A glutamate on a helix of the target, an SRPBCC family protein, meets several heavy-chain residues of the starting antibody Fv at once.

Target sequence: MTEIKSNKSCITMPISEVYAYLSVPANYEVLMPSTVRSFIATDDSATLDIQGLGSVVLAITERNEPTNIVMLPQNKVPFKFDLQWHLKSLSENETEVQAVINAELNFMMKMMAEKLLTDFLNVQVHKLSGHLK

Starting Fv: VH: EVQLQESGPSLVKPSQTLSLTCSVTGDSITDDQWSWIRKFPGNKLEYMGYIGPFGSTYYHPSLKSRISITRDTSKNQHYLQLSSVTTEDTATYYCANHRFTYWGEGTLVTVSA VL: DIVLTQSPATLSVTPGDSVSLSCRASQSVSSQLHWYQQKSHESPRLLIKYASFRASGIPSRFSGSGSGTDFTLSINSVETEDFGMYFCQQRRSRSYTFGGGTKLEIK

This is the structural model for those sequences.
């Protein structure tokens, strides 16, 4: 299992507010990098069409308020993975966020995909910080 | 800072199409979701729908057969079209960003013969 | 659609009074409930995000509470600039809905 982490970022906002924002799949549309060609959300899932990877349906399967959200693919994907958001309160109005993908990647997939997945996560964290500031 | 301004005709005849423009400054319309909301006489607010950063749309089911939201990214504008209007469509129409932190000033559209 | 019921429809008060406005959802919206103020001839103004967080620039006399189906907006010591309409909005479902509003007026 390969762990792929975004940069950590600090948002000047209470942890419960950041959590509430991230607990709604539709809110992720504005966080997507340009490699995502389309985005469709339900109340609990998002369907992403990712250039180079195809279609992924991600559903929120765990809501561990206020610190953790876990998403799992609901369709057939090239490798098993989850995508998680981790939130940590630094103070009353400061929240640290980090996105993490845990993936079953063989050596060749790891060599090819790790940078791309890291960049995918970093764009989302960057856009989240700018959007919520 | 983001500013939104609605524009279009203030009077529309029944059975015609209502067409409004939302002009956005201070942000690119490709960076957010942009919504239309209307307020009826009697102070009732109705959410109409949005257009997203990738051009996809969501429409409230009650309007789905009559509404169209489009955009022109080169002009940084998005547009509302509501077809087959009746006097029940008389309202003040607002555009807003997705988080509803920025609203346009609103424009009153009267549907009358 | 998720129906939001606001009560009372009108609240007549004297400046300095403290008041509470109710919003009840027809099904749970978790904490995806937001409050807006709209004064005469103005656009709506976001007051409270996610049930309990004041939006930027909102005075501390405004507060929100609740989760699930029952929500309250409280105004401690109403000021003359606070008179107007107050709306709740849910964003749990993409079919966002607003409450019918509460008019806060001078007695």
């Amino acid at each position: 299992m390969t762990e792929i982490k975004s940069n950590k970022s600090c948002i000047t906002m209470p942890i419960s507010e950041v959590y509430a924002y991230l607990s709604v799949p539709a809110n992720y549309e504005v966080l997507m990098p340009s490699t995502v060609r389309s985005f469709i959300a339900t109340d609990d899932s998002a369907t992403l069409d990712i250039q180079g990877l195809g279609s992924v349906v991600l559903a929120i399967t765990e809501r561990n308020e206020p610190t953790n959200i876990v998403m799992l693919p609901q369709n057939k994907v090239p490798f098993k993975f989850d995508l998680q958001w981790h939130l940590k309160s630094l103070s009353e109005n400061e929240t640290e966020v980090q996105a993490v993908i845990n993936a079953e990647l063989n050596f060749m997939m790891k060599m090819m995909a790790e940078k791309l997945l890291t960049d995918f996560l970093n764009v989302q964290v960057h856009k989240l910080s700018g959007h919520l500031k | 800072e983001v500013q939104l301004q609605e524009s279009g005709p203030s009077l529309v005849k029944p059975s015609q199409t209502l067409s409004l423009t939302c002009s956005v400054t201070g942000d690119s319309i490709t960076d957010d979701q942009w919504s239309w909301i209307r307020k009826f006489p009697g102070n009732k607010l109705e959410y109409m729908g949005y257009i997203g950063p990738f051009g996809s749309t969501y429409y409230h089911p009650s309007l789905k057969s009559r509404i169209s939201i489009t955009r022109d990214t080169s002009k940084n504008q998005h547009y509302l079209q509501l077809s087959s209007v009746t006097t029940e469509d008389t309202a003040t129409y607002y555009c807003a960003n997705h988080r509803f932190t920025y609203w346009g000033e609103g424009t009153l559209v009267t549907v009358s013969a | 659609d998720i129906v939001l019921t606001q009560s009372p429809a009108t609240l007549s008060v004297t400046p300095g009074d403290s008041v509470s406005l109710s919003c009840r959802a027809s099904q749970s919206v978790s904490s995806q409930l937001h409050w807006y103020q709209q004064k005469s001839h103005e656009s709506p103004r976001l007051l409270i995000k996610y049930a309990s967080f004041r939006a930027s620039g909102i005075p501390s006399r405004f507060s929100g509470s609740g989760s699930g189906t029952d929500f309250t907006l409280s105004i401690n010591s109403v000021e003359t600039e606070d008179f107007g309409m107050y709306f709740c909005q849910q964003r749990r479902s993409r079919s966002y809905t607003f409450g019918g509003g509460t008019k806060l007026e001078i007695k």

All structures and binding outcomes here are computed predictions, and none comes from an assay. Binder residues carry H: for the heavy chain or L: for the light chain, while target residues have no prefix. Numbering runs sequentially along each chain.

The glutamate is E29, which hydrogen bonds with H:Q33 and H:S56 and lies against H:P53. In the light chain, L:Y50 and L:F53 cover the stretch from P14 to Y21, and salt bridges join L:K49 to E17 and L:R92 to D44. Each candidate is made from the best design so far, called the parent.

## Candidate 1: H:R99L

The H:R99L variant should bind the target more tightly than the parent. In CDR-H3, arginine rests on Y21 and hydrogen bonds to the backbone of H131. Leucine keeps only the Y21 contact, while H:F54 gains one with V36. A compact, uncharged side chain probably suits the tyrosine ring better. The mutation is kept.

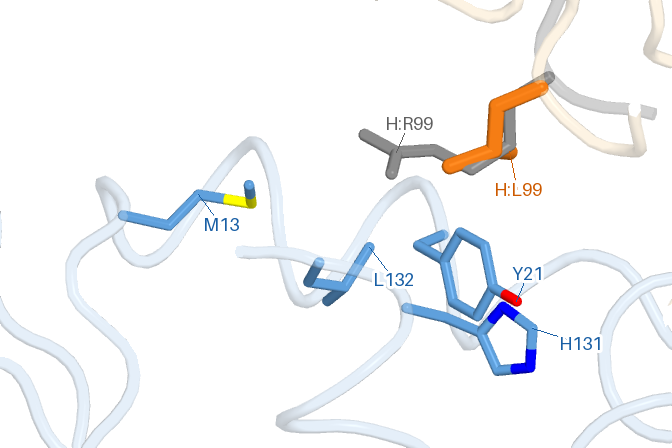
H:R99L near Y21 and H131, with the old side chain gray, the new one orange and target residues blue. Only one of the repeated predictions is pictured each time, with dashes for its possible hydrogen bonds; only those that persist from model to model count as bonds in the text.

## Candidate 2: H:P53K

With H:P53K, the binder is predicted to hold the target more tightly than the parent does. The CDR-H2 proline simply lies against E29 and V30. Lysine preserves that packing, hydrogen bonds to the backbones of V30 and M32, and bonds to E29 through its own backbone, as H:F54 now does too.

Unlike proline, lysine has hydrogen bond donors to offer. The new bonds apparently outweigh the nearby positive charge of K127 and the loss of the H:S56 bond to E29, the H:H98 bond to Y21 and the H:Q33 contact with V30. This candidate becomes the parent.

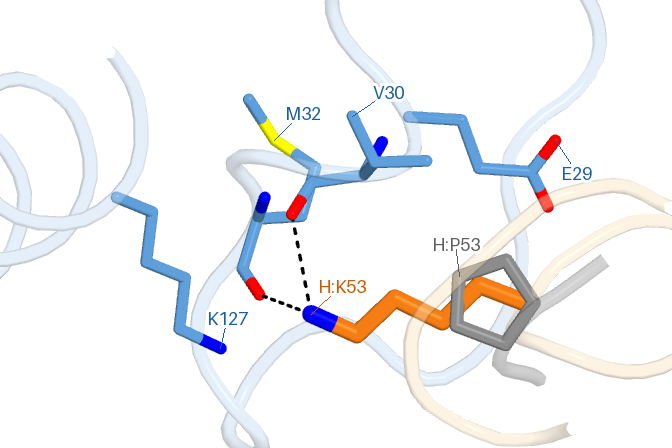
H:P53K with E29, V30, M32 and K127.

## Candidate 3: H:F54L and L:Y50K

Judged against the parent, H:F54L with L:Y50K confers greatly diminished predicted binding. In the parent, H:F54 lies against E29, M32, V36 and F39, and L:Y50 against E17, A20 and Y21. The candidate cannot be placed reliably on the target, so its contacts are unknown. Losing either ring could be responsible, and both mutations are discarded.

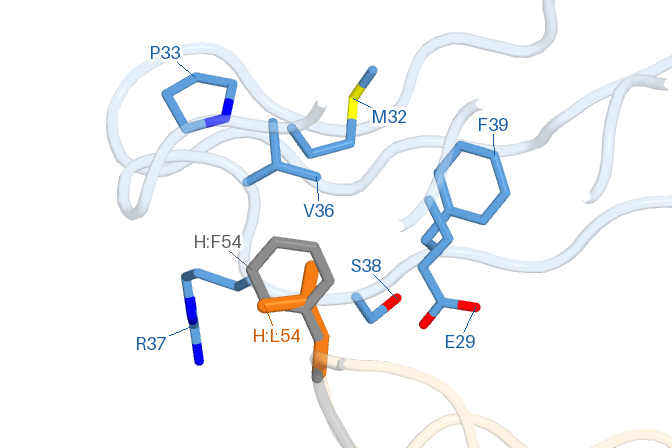
H:F54L with E29, M32, V36 and F39.

## Candidate 4: L:Y50E and L:R92H

Given L:Y50E and L:R92H, predicted binding drops sharply. Glutamate retains A20 but loses E17 and Y21, and it brings a negative charge near the acidic E17. Histidine only grazes D43, giving up arginine's bond to that residue's backbone and its salt bridge with D44. Either change could be costly, despite a new bond from H:S56 to the F39 backbone. The parent stands.

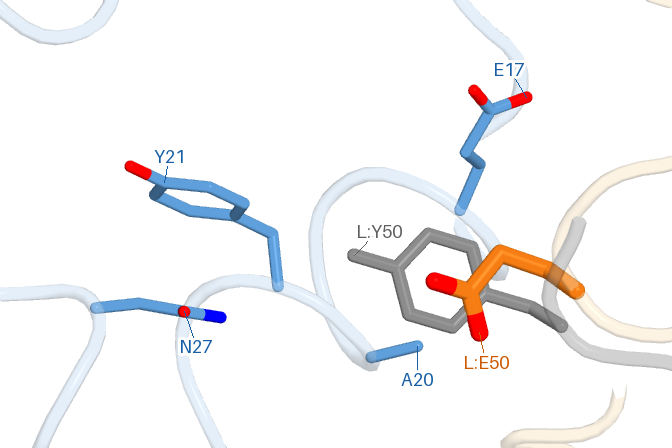
L:Y50E with E17, A20 and Y21.

## Candidate 5: H:Q33L

The H:Q33L variant is expected to bind more tightly than the parent. The CDR-H1 glutamine hydrogen bonds to E29 and the A26 backbone, whereas leucine merely rests against E29. Meanwhile H:F54 picks up S38, and the packing of H:H98 shifts from N27 to A26. Glutamine's bonds may not repay the cost of taking its amide out of water. Leucine is carried forward.

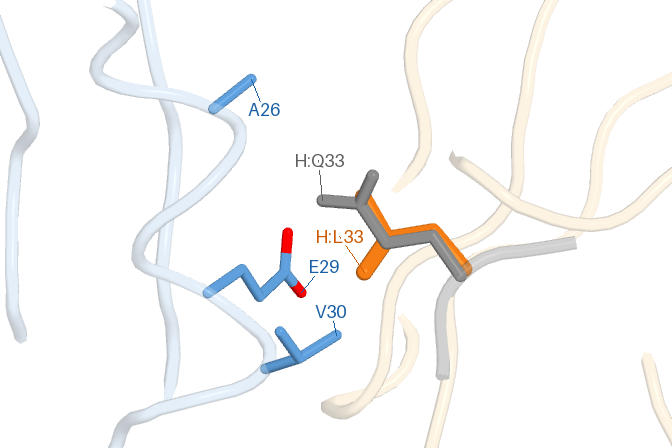
H:Q33L with A26, E29 and V30.

## Candidate 6: H:F54W and L:Y50M

The candidate carrying H:F54W and L:Y50M is predicted to bind far less tightly than the parent. Tryptophan keeps most of phenylalanine's contacts, losing S38 but bonding to the V36 backbone. Methionine holds only A20, leaving E17 and Y21, and among other shifts L:F53 loses S16. The missing tyrosine is a plausible cause, but the pair does not separate it from tryptophan's bulk. Neither mutation is kept.

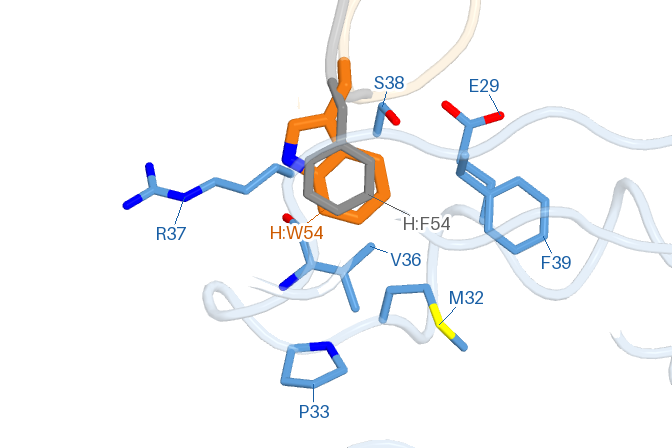
H:F54W with M32, V36, S38 and F39.

## Candidate 7: H:F54V

Relative to the parent, H:F54V confers weaker predicted binding. Valine touches S38 and F39 but no longer packs against E29, M32, V36 or R37, and H:K53 loses its bond to M32. New hydrogen bonds from the valine backbone and H:S56 do not make up the difference, which suggests that this patch needs the reach of a ring. Phenylalanine stays.

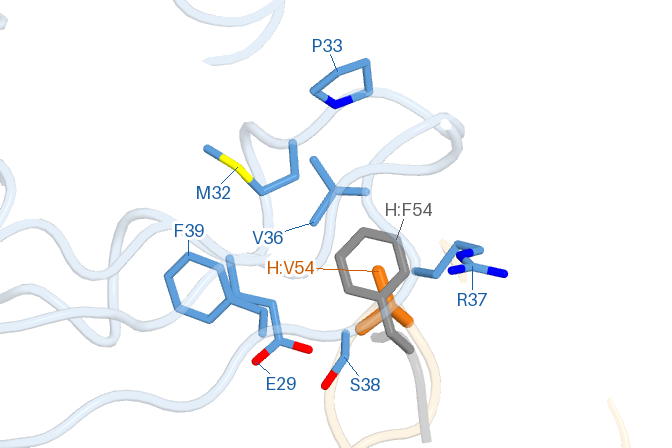
H:F54V with M32, V36, R37, S38 and F39.

## Candidate 8: L:S52K

With L:S52K, modelled binding stays about level. This CDR-L2 serine has no lasting contact with the target, and lysine only brushes S16. Its charge probably remains in solvent, and the mutation is not adopted.

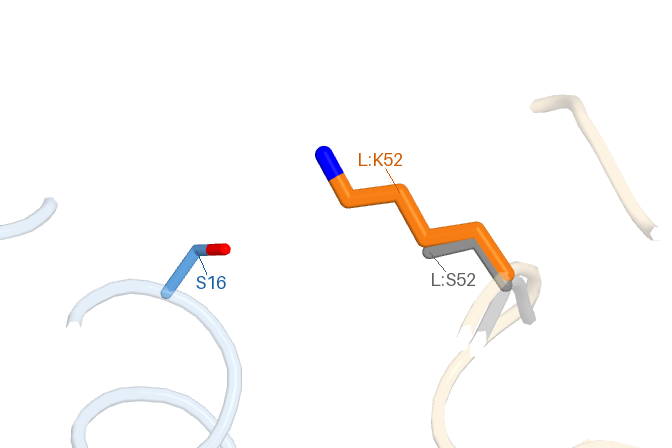
L:S52K with S16.

## Candidate 9: L:F53M

The L:F53M variant should bind much less tightly than the parent. Phenylalanine covers P14, S16 and E17. Methionine exchanges S16 for M13, and H:H98 loses A26. These modest changes do not explain so large an effect, although a flat, rigid ring may fit this surface better than a flexible chain. The parent is retained.

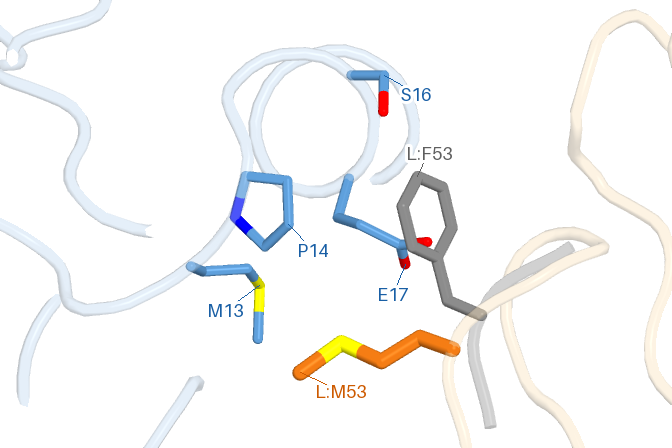
L:F53M with M13, P14, S16 and E17.

## Candidate 10: H:G52I

A binder carrying H:G52I is predicted to bind far more weakly than the parent. The CDR-H2 glycine just reaches E29, and the isoleucine variant yields no dependable model of the complex. A branched side chain may crowd the interface or distort the loop bearing H:K53 and H:F54. Glycine stays.

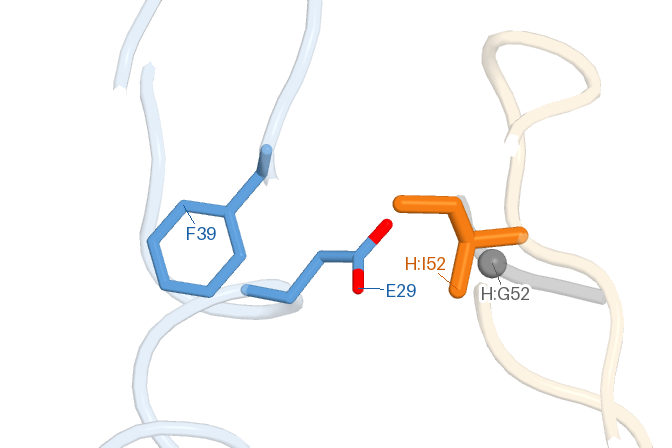
H:G52I laid onto the parent's pose, with E29 and F39.

## Candidate 11: H:F54Y

Judged against the parent, H:F54Y confers essentially no change in predicted binding. Tyrosine covers the same residues as phenylalanine and makes a backbone bond to E29, while L:Q32 loses V24. The shared ring seems to be what matters, with little added by the hydroxyl. The parent is unchanged.

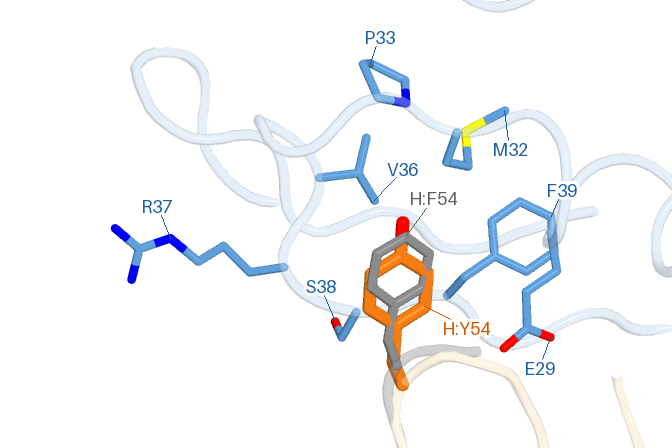
H:F54Y with E29, M32, V36 and F39.

## Candidate 12: L:R92Y

Given L:R92Y, computed binding drops. Tyrosine only skims D43, so CDR-L3 loses both arginine's bond to the D43 backbone and its salt bridge with D44. H:H98 also loses A26. A positive charge appears to suit this acidic loop even with R63 close by, and arginine is retained.

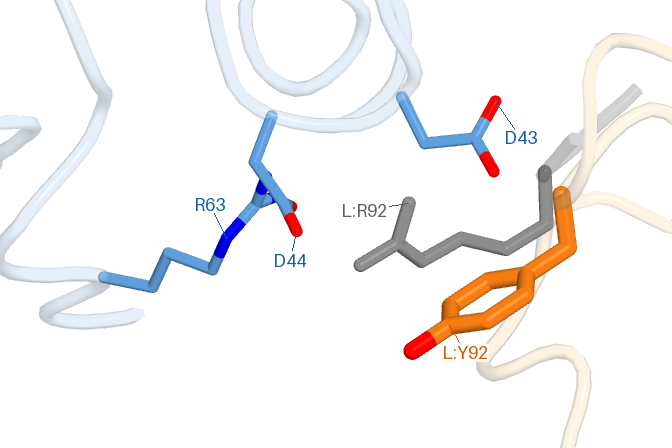
L:R92Y with D43, D44 and R63.

## Candidate 13: H:K53R

The H:K53R variant should bind about as well as the parent. Arginine preserves lysine's bonds to E29 and M32, adds V30 packing and a bond to the E29 backbone, and still lies near K127. Either long, basic side chain seems able to serve here. Lysine remains.

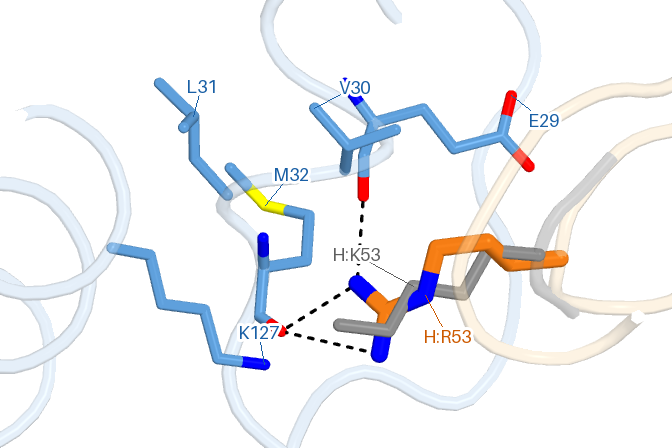
H:K53R with E29, V30, M32 and K127.

## Candidate 14: L:Y96I

With L:Y96I, the binder is expected to hold the target about as tightly as the parent does. Neither side chain makes a persistent target contact, which probably explains the tolerance. The mutation is not kept.

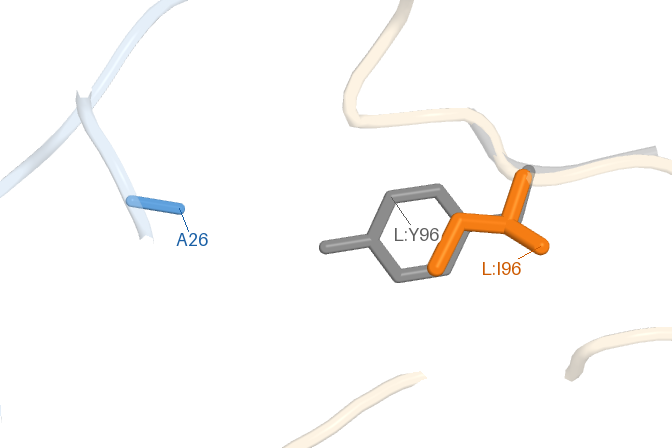
L:Y96I with A26.

## Candidate 15: L:R94T and L:Y96R

Compared with the parent, L:R94T with L:Y96R confers improved predicted binding. Threonine gives up arginine's packing and hydrogen bond at A41, keeps the T42 contact and its own backbone bond to D43, and adds a side-chain bond to D43. L:R96 only grazes A26, and H:F54 loses S38. A short hydroxyl side chain may suit the aspartate, but neither mutation is tested alone, so the gain belongs to the pair. Both are kept.

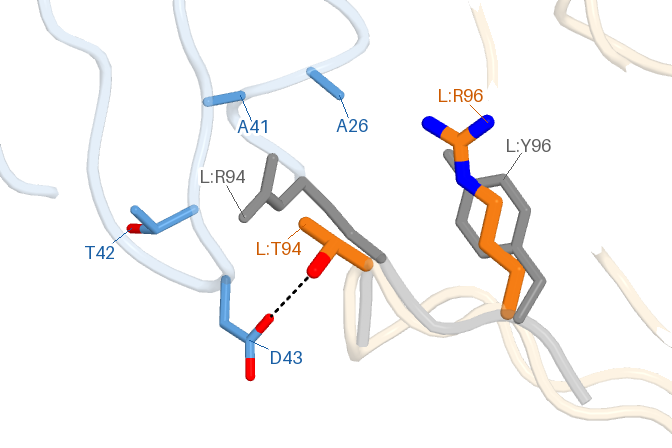
L:R94T and L:Y96R with A26, A41, T42 and D43.

## What the target favors

The best design is candidate 15, which combines H:Q33L, H:P53K, H:R99L, L:R94T and L:Y96R. It is predicted to bind far better than the starting Fv, and its interface is modelled with confidence.

Final Fv: VH: EVQLQESGPSLVKPSQTLSLTCSVTGDSITDDLWSWIRKFPGNKLEYMGYIGKFGSTYYHPSLKSRISITRDTSKNQHYLQLSSVTTEDTATYYCANHLFTYWGEGTLVTVSA VL: DIVLTQSPATLSVTPGDSVSLSCRASQSVSSQLHWYQQKSHESPRLLIKYASFRASGIPSRFSGSGSGTDFTLSINSVETEDFGMYFCQQRRSTSRTFGGGTKLEIK

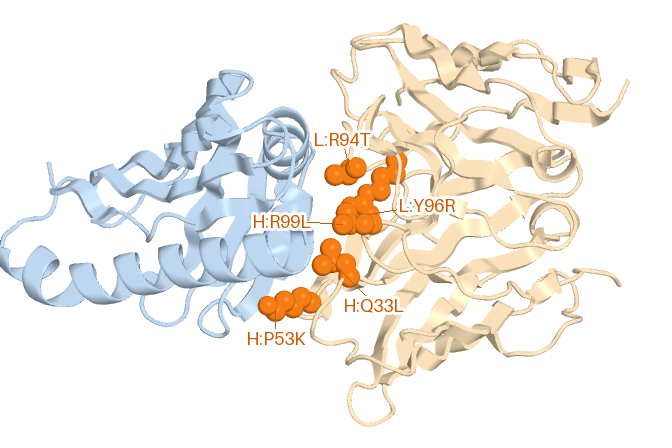
The final complex, with the target pale blue, the binder pale orange and side chains that differ from the start as orange spheres.

Around E29, the predictions favor leucine at H:33 and a long hydrogen bond donor, lysine or arginine, at H:53 to reach the target's backbone. Beside it, phenylalanine or tyrosine at H:54 spans M32, V36 and F39. Along the stretch from P14 to Y21, they favor leucine at H:99, phenylalanine at L:53 and probably tyrosine at L:50, although that residue is only ever changed alongside another. L:K49 pairs with E17 but remains untested. At the acidic D43 and D44 loop, they favor arginine at L:92, and threonine at L:94 together with arginine at L:96.

The predictions argue against adding bulk at H:G52, shrinking H:F54, replacing the CDR-L2 rings with flexible chains, or giving up the D44 salt bridge. Extra hydrogen bonds alone are a poor guide: on this target, they can accompany weaker predicted binding when aromatic packing is lost.